Researcher: The target is Immunity protein 27 of a polymorphic toxin system, from Pseudomonadota.

Target sequence: MNIQPAETKIVGKWILENGKLVADAVTKRIDYLTNNKLVEVGRSDDGWSVLYFDKADERYWELSYPESELHGGGAPSLETVSQDAAIKKYKISG

Starting antibody Fv: VH: QVQLVQSGAEVKKPGASVKVSCKASGYTSTNYNIHWVRQAPGQGLEWMGTISPHSGFTKYNEKFKGKATMTSDTSASTAYMELSSLRSDDTAVYYCARIEPILRRNFYWGQGTTVTVSS VL: DIVMTQSPSTLSASVGDRVTITCKASQSIGYEFAWYQQKPGKAPKLLISDAINLESGVPSRFSGSGSGTEFTLTISSLQPDDFATYFCQQYYRRTSTFGQGTKLEIK

A model of the two together, with the target as the first chain:
Amino acid sequence: MNIQPAETKIVGKWILENGKLVADAVTKRIDYLTNNKLVEVGRSDDGWSVLYFDKADERYWELSYPESELHGGGAPSLETVSQDAAIKKYKISG
Amino acid sequence: QVQLVQSGAEVKKPGASVKVSCKASGYTSTNYNIHWVRQAPGQGLEWMGTISPHSGFTKYNEKFKGKATMTSDTSASTAYMELSSLRSDDTAVYYCARIEPILRRNFYWGQGTTVTVSS
Amino acid sequence: DIVMTQSPSTLSASVGDRVTITCKASQSIGYEFAWYQQKPGKAPKLLISDAINLESGVPSRFSGSGSGTEFTLTISSLQPDDFATYFCQQYYRRTSTFGQGTKLEIK
Repeated sequence: MNIQPAETKIVGKWILENGKLVADAVTKRIDYLTNNKLVEVGRSDDGWSVLYFDKADERYWELSYPESELHGGGAPSLETVSQDAAIKKYKISG
Repeated sequence: QVQLVQSGAEVKKPGASVKVSCKASGYTSTNYNIHWVRQAPGQGLEWMGTISPHSGFTKYNEKFKGKATMTSDTSASTAYMELSSLRSDDTAVYYCARIEPILRRNFYWGQGTTVTVSS
Repeated sequence: DIVMTQSPSTLSASVGDRVTITCKASQSIGYEFAWYQQKPGKAPKLLISDAINLESGVPSRFSGSGSGTEFTLTISSLQPDDFATYFCQQYYRRTSTFGQGTKLEIK
């Protein structure tokens, strides 16, 4: 469950199991990280993307749903962003 | 287990305002939105807008801009919707609903708040 | 805005019938779609989430199918408790709109 230093992108998927659309293991990991390890520090103007901060290594992570415009819809992606990009897009302080 | 409890029914005269509250309990994450939905008597469901209580982000259905104002108080786990310049056609049941935990797209609905506007 | 077009507006049926209700989105919304049942004086009850996932406690005679732009709710053998109004909902990209509703009435 811990984030590795070399990790920069964590991409979830929804998969079909026994006729039911379910989260894959990576999506479950994203949910765990955003609720237990990362701190929400901003949201984009359209509310679609969320910025998180990792207190352990002071990295910023952006949660987004890149497949939502495609046919897979709703699967999250968590990707590091630079501090400069985070400040510019999310107007964070602190 | 998430529960949404709304404020009680209101009877108002045309031109008045009303503020409906929606208190969430049992929620362990801040990553959610509260949607406001109305249902006029005998009519379907009409989305009014959404608020993200943690950030205060709002998005309104264009039909309700200027009529509805959504706010939140995260310390009280409460979202609010204020309706201004009430008219008789604002008579409806107003629901709050929560959506968007990452793992489940669960929609938890409040019990509804009836607002009656009559002269 | 994503328009949800629901059909039929009213459906008359008898206990034991198989019924279907359809909803069409004005653009692709993937699986970000739900079906609700509503009885008079009550809040909507979620039946199907993510287009196909039966919610816990909902009878297995209910099923959802479809993705993208066309979605179907099926009740395989109608029961007396199923006479109600049914709504579809899209929740694509943190917005939401609803179909106009289908009133399912006893024949």

Modeller: All structures and outcomes here are computed predictions, not measurements.

Researcher: The first round is Y to W at position L:92, numbering each chain sequentially, with H: for heavy, L: for light and target residues unprefixed. What happens?

Modeller: This CDR-L3 tyrosine only brushes S68 and E69. The substitution is expected to reduce affinity, so the starting design remains the baseline. The variant has no reliably modelled placement, leaving no contacts to explain why.

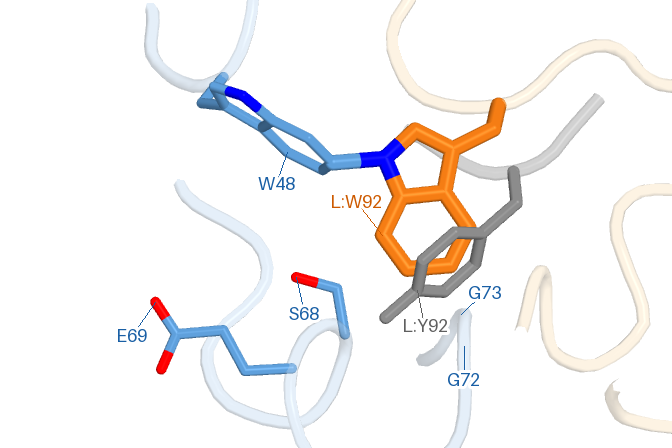
Y to W at position L:92, with the old side chain gray, the new one orange, and target residues including W48, S68 and E69 blue. Here and below, any dashes link polar atoms that lie close in one sampled model; a bond that most other predictions lack is treated as absent in the text.

Researcher: And R to G at position L:94?

Modeller: The arginine hydrogen-bonds to the G47 backbone and lies near R43. Glycine is expected to enhance affinity and joins the baseline. It just grazes W48. Elsewhere, H:T30 gains a hydrogen bond to N35, while L:E32 leaves G73 and L:R93 loses its E69 salt bridge. Relieving repulsion from the positive R43 probably outweighs the losses.

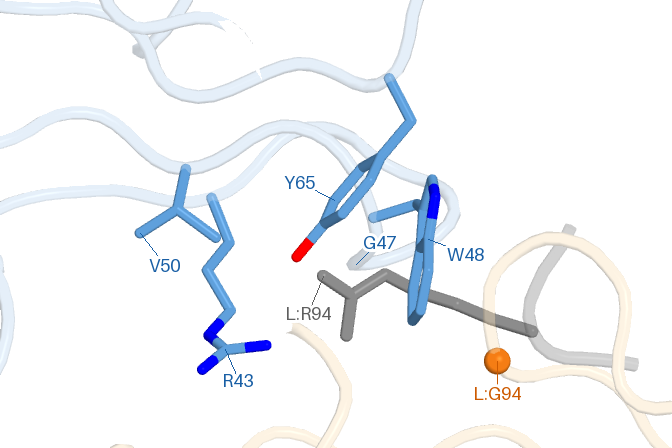
R to G at position L:94, near target R43, G47 and W48.

Researcher: What about T to R at position H:30 with S to Y at position H:52?

Modeller: The CDR-H1 threonine hydrogen-bonds to N35 through backbone and side chain, and the CDR-H2 serine bonds to R43. Together the substitutions are expected to enhance affinity greatly, and both carry forward. H:R30 keeps the backbone bond, rests against N35 and bonds to that residue's backbone, while H:Y52 lies against R43. L:R93 gains a salt bridge with D46, though H:N31 lets go of N35. An aromatic ring suits arginine's flat, charged end, but neither substitution can be credited alone.

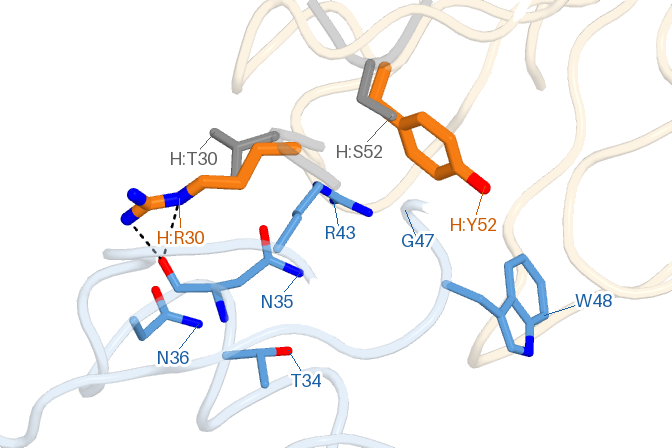
T to R at position H:30 and S to Y at position H:52, with target residues including N35 and R43.

Researcher: How does S to T at position H:29 fare with R to M at position H:104?

Modeller: The serine hydrogen-bonds to N35, and the arginine, in CDR-H3, skims W14. This pair is expected to reduce affinity sharply, so the baseline stands. Threonine keeps the bond, methionine meets W14 and V22, and H:R30 bonds to the T34 backbone. L:R93 switches its salt bridge from D46 to E69. That switch or the lost charge may matter, but the causes are not separated.

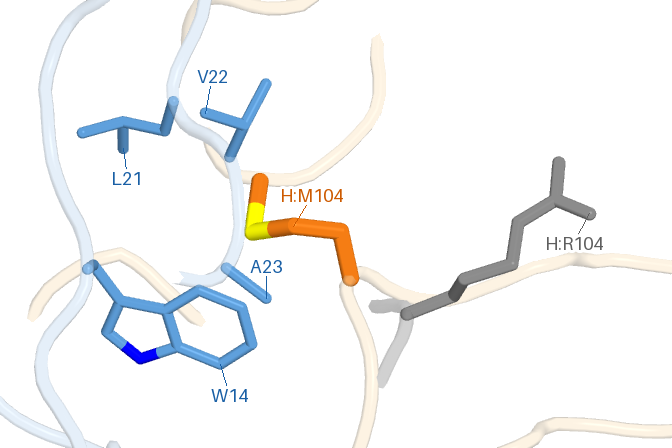
R to M at position H:104, beside target W14 and V22.

Researcher: What does N to G at position H:31 do?

Modeller: The asparagine hydrogen-bonds to D31 and T34 on a target helix. Removing its side chain is expected to reduce affinity greatly, so it stays. Glycine's backbone bonds to N35, while H:S29 loses its bond there. The amide probably anchors this loop to the helix.

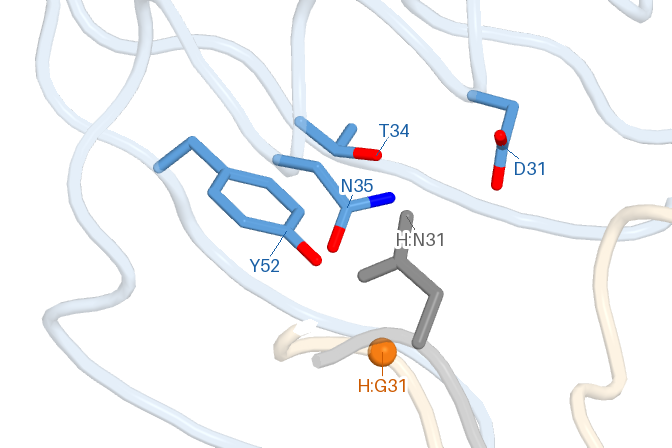
N to G at position H:31, facing target D31, T34 and N35.

Researcher: And R to Y at position L:93?

Modeller: In the baseline, this arginine pairs with D46 and leans on W48. Tyrosine is expected to reduce affinity and is dropped. It preserves the W48 contact but cannot form a salt bridge, suggesting that the charge matters here.

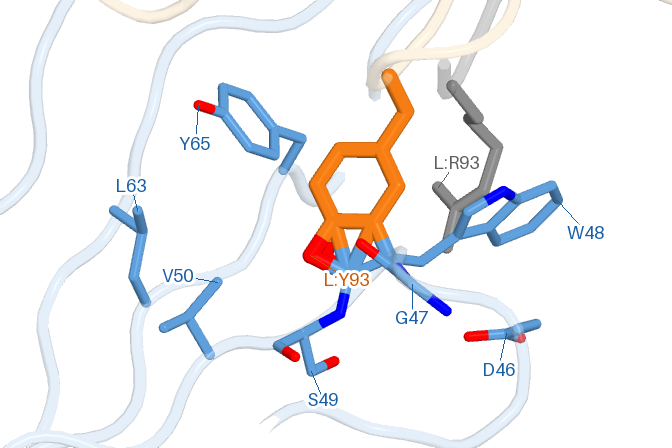
R to Y at position L:93, with target D46, W48 and their neighbours.

Researcher: This round combines L to Y at position H:103 with S to M at position L:28. What follows?

Modeller: The leucine sits against K28 and D31. The CDR-L1 serine touches E69 and hydrogen-bonds to its backbone. A large reduction in affinity is expected, and neither substitution is kept. Tyrosine retains leucine's partners and adds A23, but methionine finds no lasting contact, and the bridge from L:R93 to D46 disappears. The polar losses may outweigh the added packing, though either substitution could be responsible.

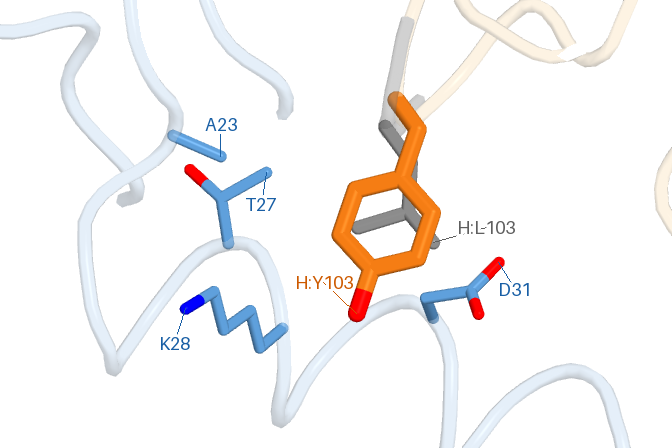
L to Y at position H:103, beside target A23, T27, K28 and D31.

Researcher: What about H to K at position H:54?

Modeller: The histidine makes only glancing contact with E40. Lysine is expected to reduce affinity, leaving the baseline unchanged. It brushes N35 instead of pairing with E40. H:R30 gains a salt bridge to D31 and H:N31 engages N35, but H:S29 and H:R30 lose their N35 hydrogen bonds. The cost plausibly comes from disturbing neighbouring CDR-H1.

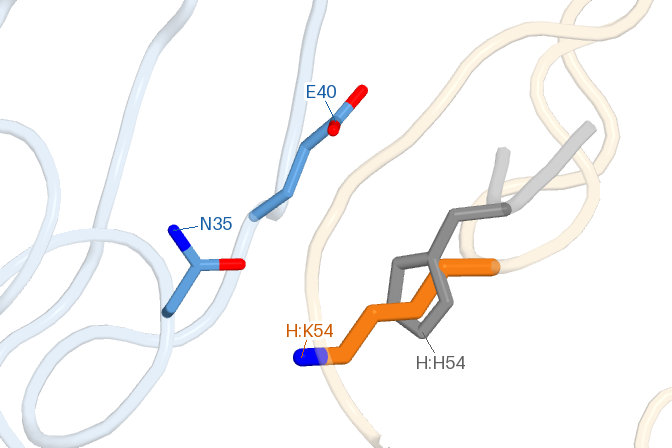
H to K at position H:54, with target N35 and E40.

Researcher: And R to K at position H:30 with Y to N at position L:92?

Modeller: The arginine packs and hydrogen-bonds at N35, and the tyrosine now does both at S68. Affinity is expected to stay about the same, so the baseline holds. Lysine keeps only its backbone bond to N35, and asparagine has no persistent partner. The lost side-chain contacts appear dispensable, at least in this combination.

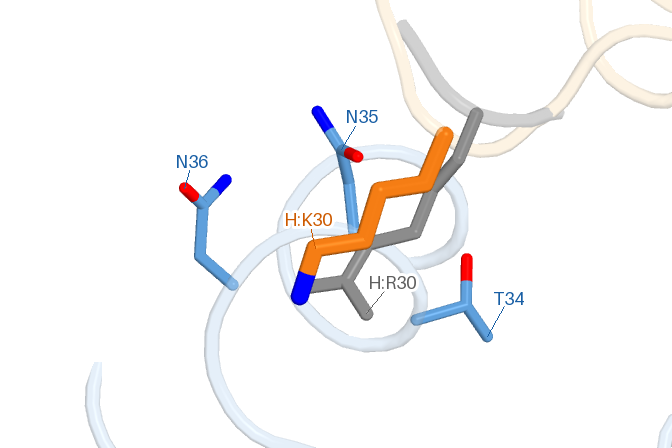
R to K at position H:30, near target T34, N35 and N36.

Researcher: How about R to Y at position H:104 alone?

Modeller: The arginine still only skims W14. Tyrosine is expected to reduce affinity severely and is set aside. It makes no stable target contact, H:I102 loses L63, and L:R93 loses its D46 bridge. Arginine may therefore support the surrounding loops more than its own contact suggests.

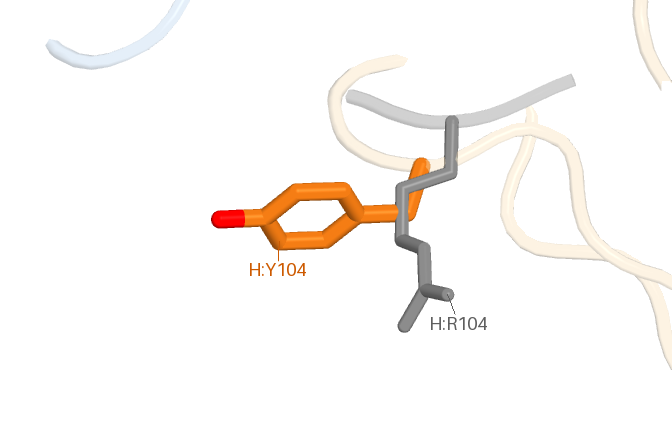
R to Y at position H:104, with no target residue near enough to draw.

Researcher: What comes of I to F at position H:99 with S to K at position L:28?

Modeller: The CDR-H3 isoleucine has no regular target partner, while the serine touches E69 and bonds to its backbone. This round is expected to enhance affinity, and both substitutions enter the baseline. Phenylalanine also stays off the target. Lysine lies against E69 without that hydrogen bond or a salt bridge, while L:G30 gains a backbone-to-backbone bond with E69 and L:Y92 settles against it. Lysine may suit this acidic spot, or phenylalanine may adjust internal packing; their shares are unresolved.

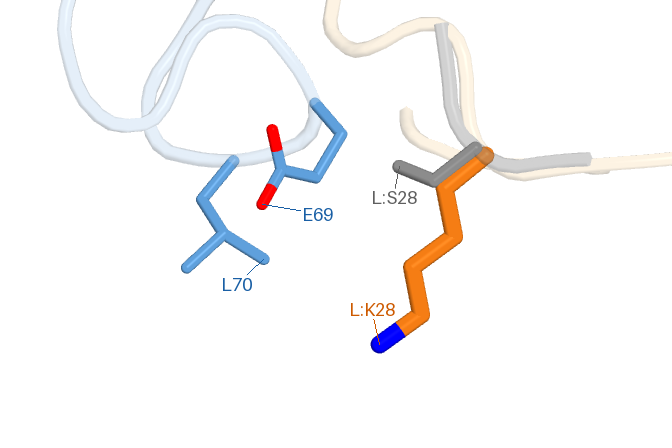
S to K at position L:28, beside target E69 and L70.

Researcher: And S to W at position H:55 with R to G at position L:93?

Modeller: The serine hydrogen-bonds to R43, and the arginine engages D46 and W48. Replacing both is expected to reduce affinity greatly, so both remain. No dependable binding arrangement emerges. Crowding near R43 and losing the salt bridge are plausible causes, but only as chemical guesses.

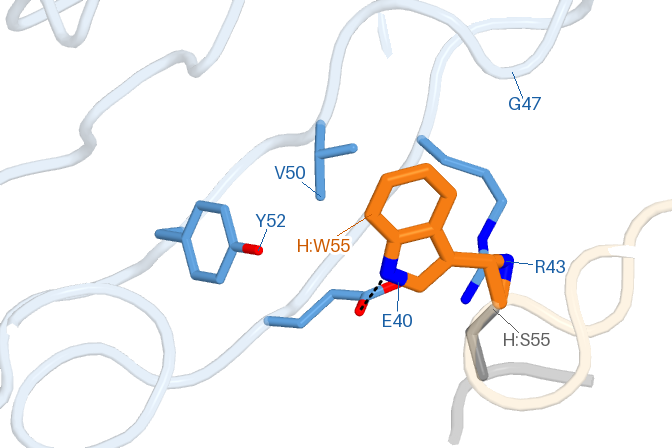
S to W at position H:55, with target residues including E40, R43 and G47.

Researcher: What does R to E at position H:104 give?

Modeller: In this baseline the arginine rests against W14. Glutamate is expected to reduce affinity and is not retained. It holds no target contact. H:R105 reaches W14 and the G74 backbone, and H:L103 adds T27, but H:N31 loses the D31 backbone, H:I102 loses P76 and L:K28 loses E69. As with tyrosine, the effect seems to spread through the interface.

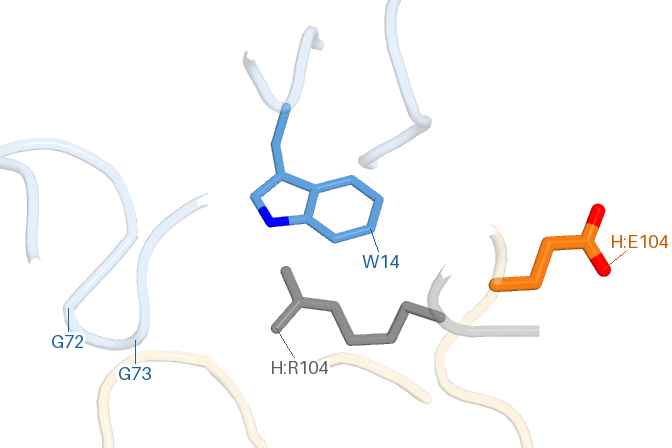
R to E at position H:104, near target W14, G72 and G73.

Researcher: What about F to T at position H:57 with P to L at position H:101?

Modeller: The phenylalanine covers R43, D46 and G47, and the proline meets W48. A steep reduction in affinity is expected, so the baseline is kept. Threonine only grazes the stretch around R43, while leucine still meets W48. H:Y52, H:S55 and H:R105 gain packing, but H:I102 leaves L63 and P76, and H:N31 loses the D31 backbone. Lost aromatic surface, a less rigid CDR-H3, or both could explain it.

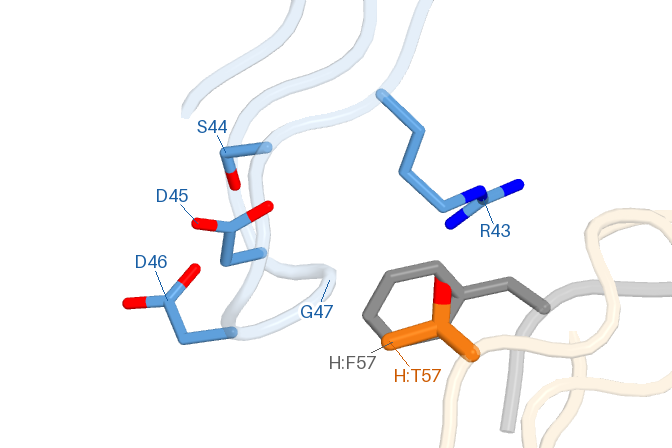
F to T at position H:57, along target R43 through G47.

Researcher: And K to R at position H:59 with R to P at position H:104?

Modeller: The lysine lightly touches D46, and the arginine lies on W14. These substitutions are expected to reduce affinity strongly, and neither carries forward. H:R59 packs against D46 and bonds to its backbone, while proline has no lasting partner. H:N31 shifts its bonding from D31 toward N35 and the T34 backbone, and H:R30 loses its backbone bond to N35. Losing H:R104 is the likelier cause given the earlier rounds, though this pair does not isolate it.

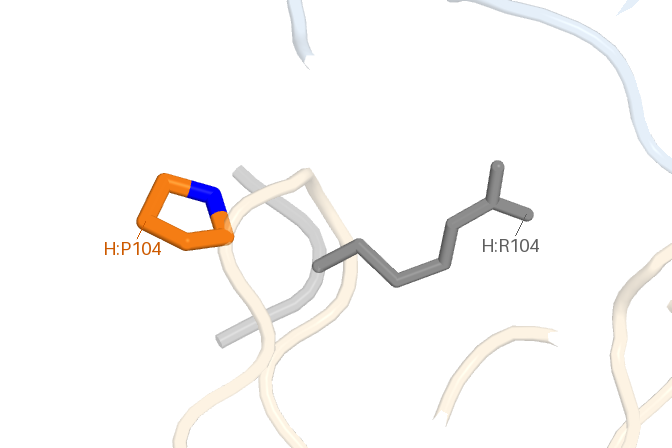
R to P at position H:104, with the old binder overlaid on the new pose and no target residue close enough to show.

Researcher: Which design ranks highest overall?

Modeller: The baseline carrying H:R30, H:Y52, H:F99, L:K28 and L:G94. Its interface is confidently modelled, and its substitutions together are expected to enhance affinity greatly over the start.

Final sequence: VH: QVQLVQSGAEVKKPGASVKVSCKASGYTSRNYNIHWVRQAPGQGLEWMGTIYPHSGFTKYNEKFKGKATMTSDTSASTAYMELSSLRSDDTAVYYCARFEPILRRNFYWGQGTTVTVSS VL: DIVMTQSPSTLSASVGDRVTITCKASQKIGYEFAWYQQKPGKAPKLLISDAINLESGVPSRFSGSGSGTEFTLTISSLQPDDFATYFCQQYYRGTSTFGQGTKLEIK

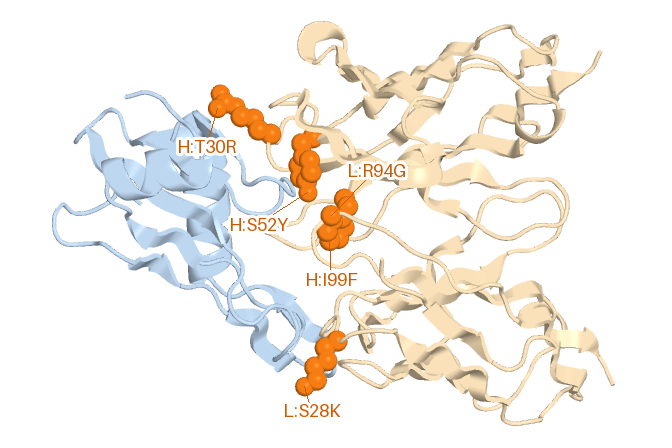
The whole final complex, with the target pale blue, the binder pale orange and side chains that differ from the start as orange spheres.

Researcher: What does this target want from a binder?

Modeller: The predictions favor an amide at H:31 bonding to D31 and T34, with hydrophobic H:I102 and H:L103 against the same helix. Around R43 they favor aromatic rings at H:52 and H:57 and a small hydrogen-bonding residue at H:55, although the evidence for those and for H:103 comes from paired substitutions. They prefer arginine at L:93 for D46 and W48, and at H:104 beside W14. The leading design also holds E69 through L:K28 and the L:G30 backbone, and covers L21 with L:Y31, L:I52 and L:N53.

They argue against a positive charge at L:94 near R43, tryptophan at L:92, lysine at H:54 and glycine at H:31. Every variant replacing H:R104 ranks lower, even where the arginine's own contact is faint.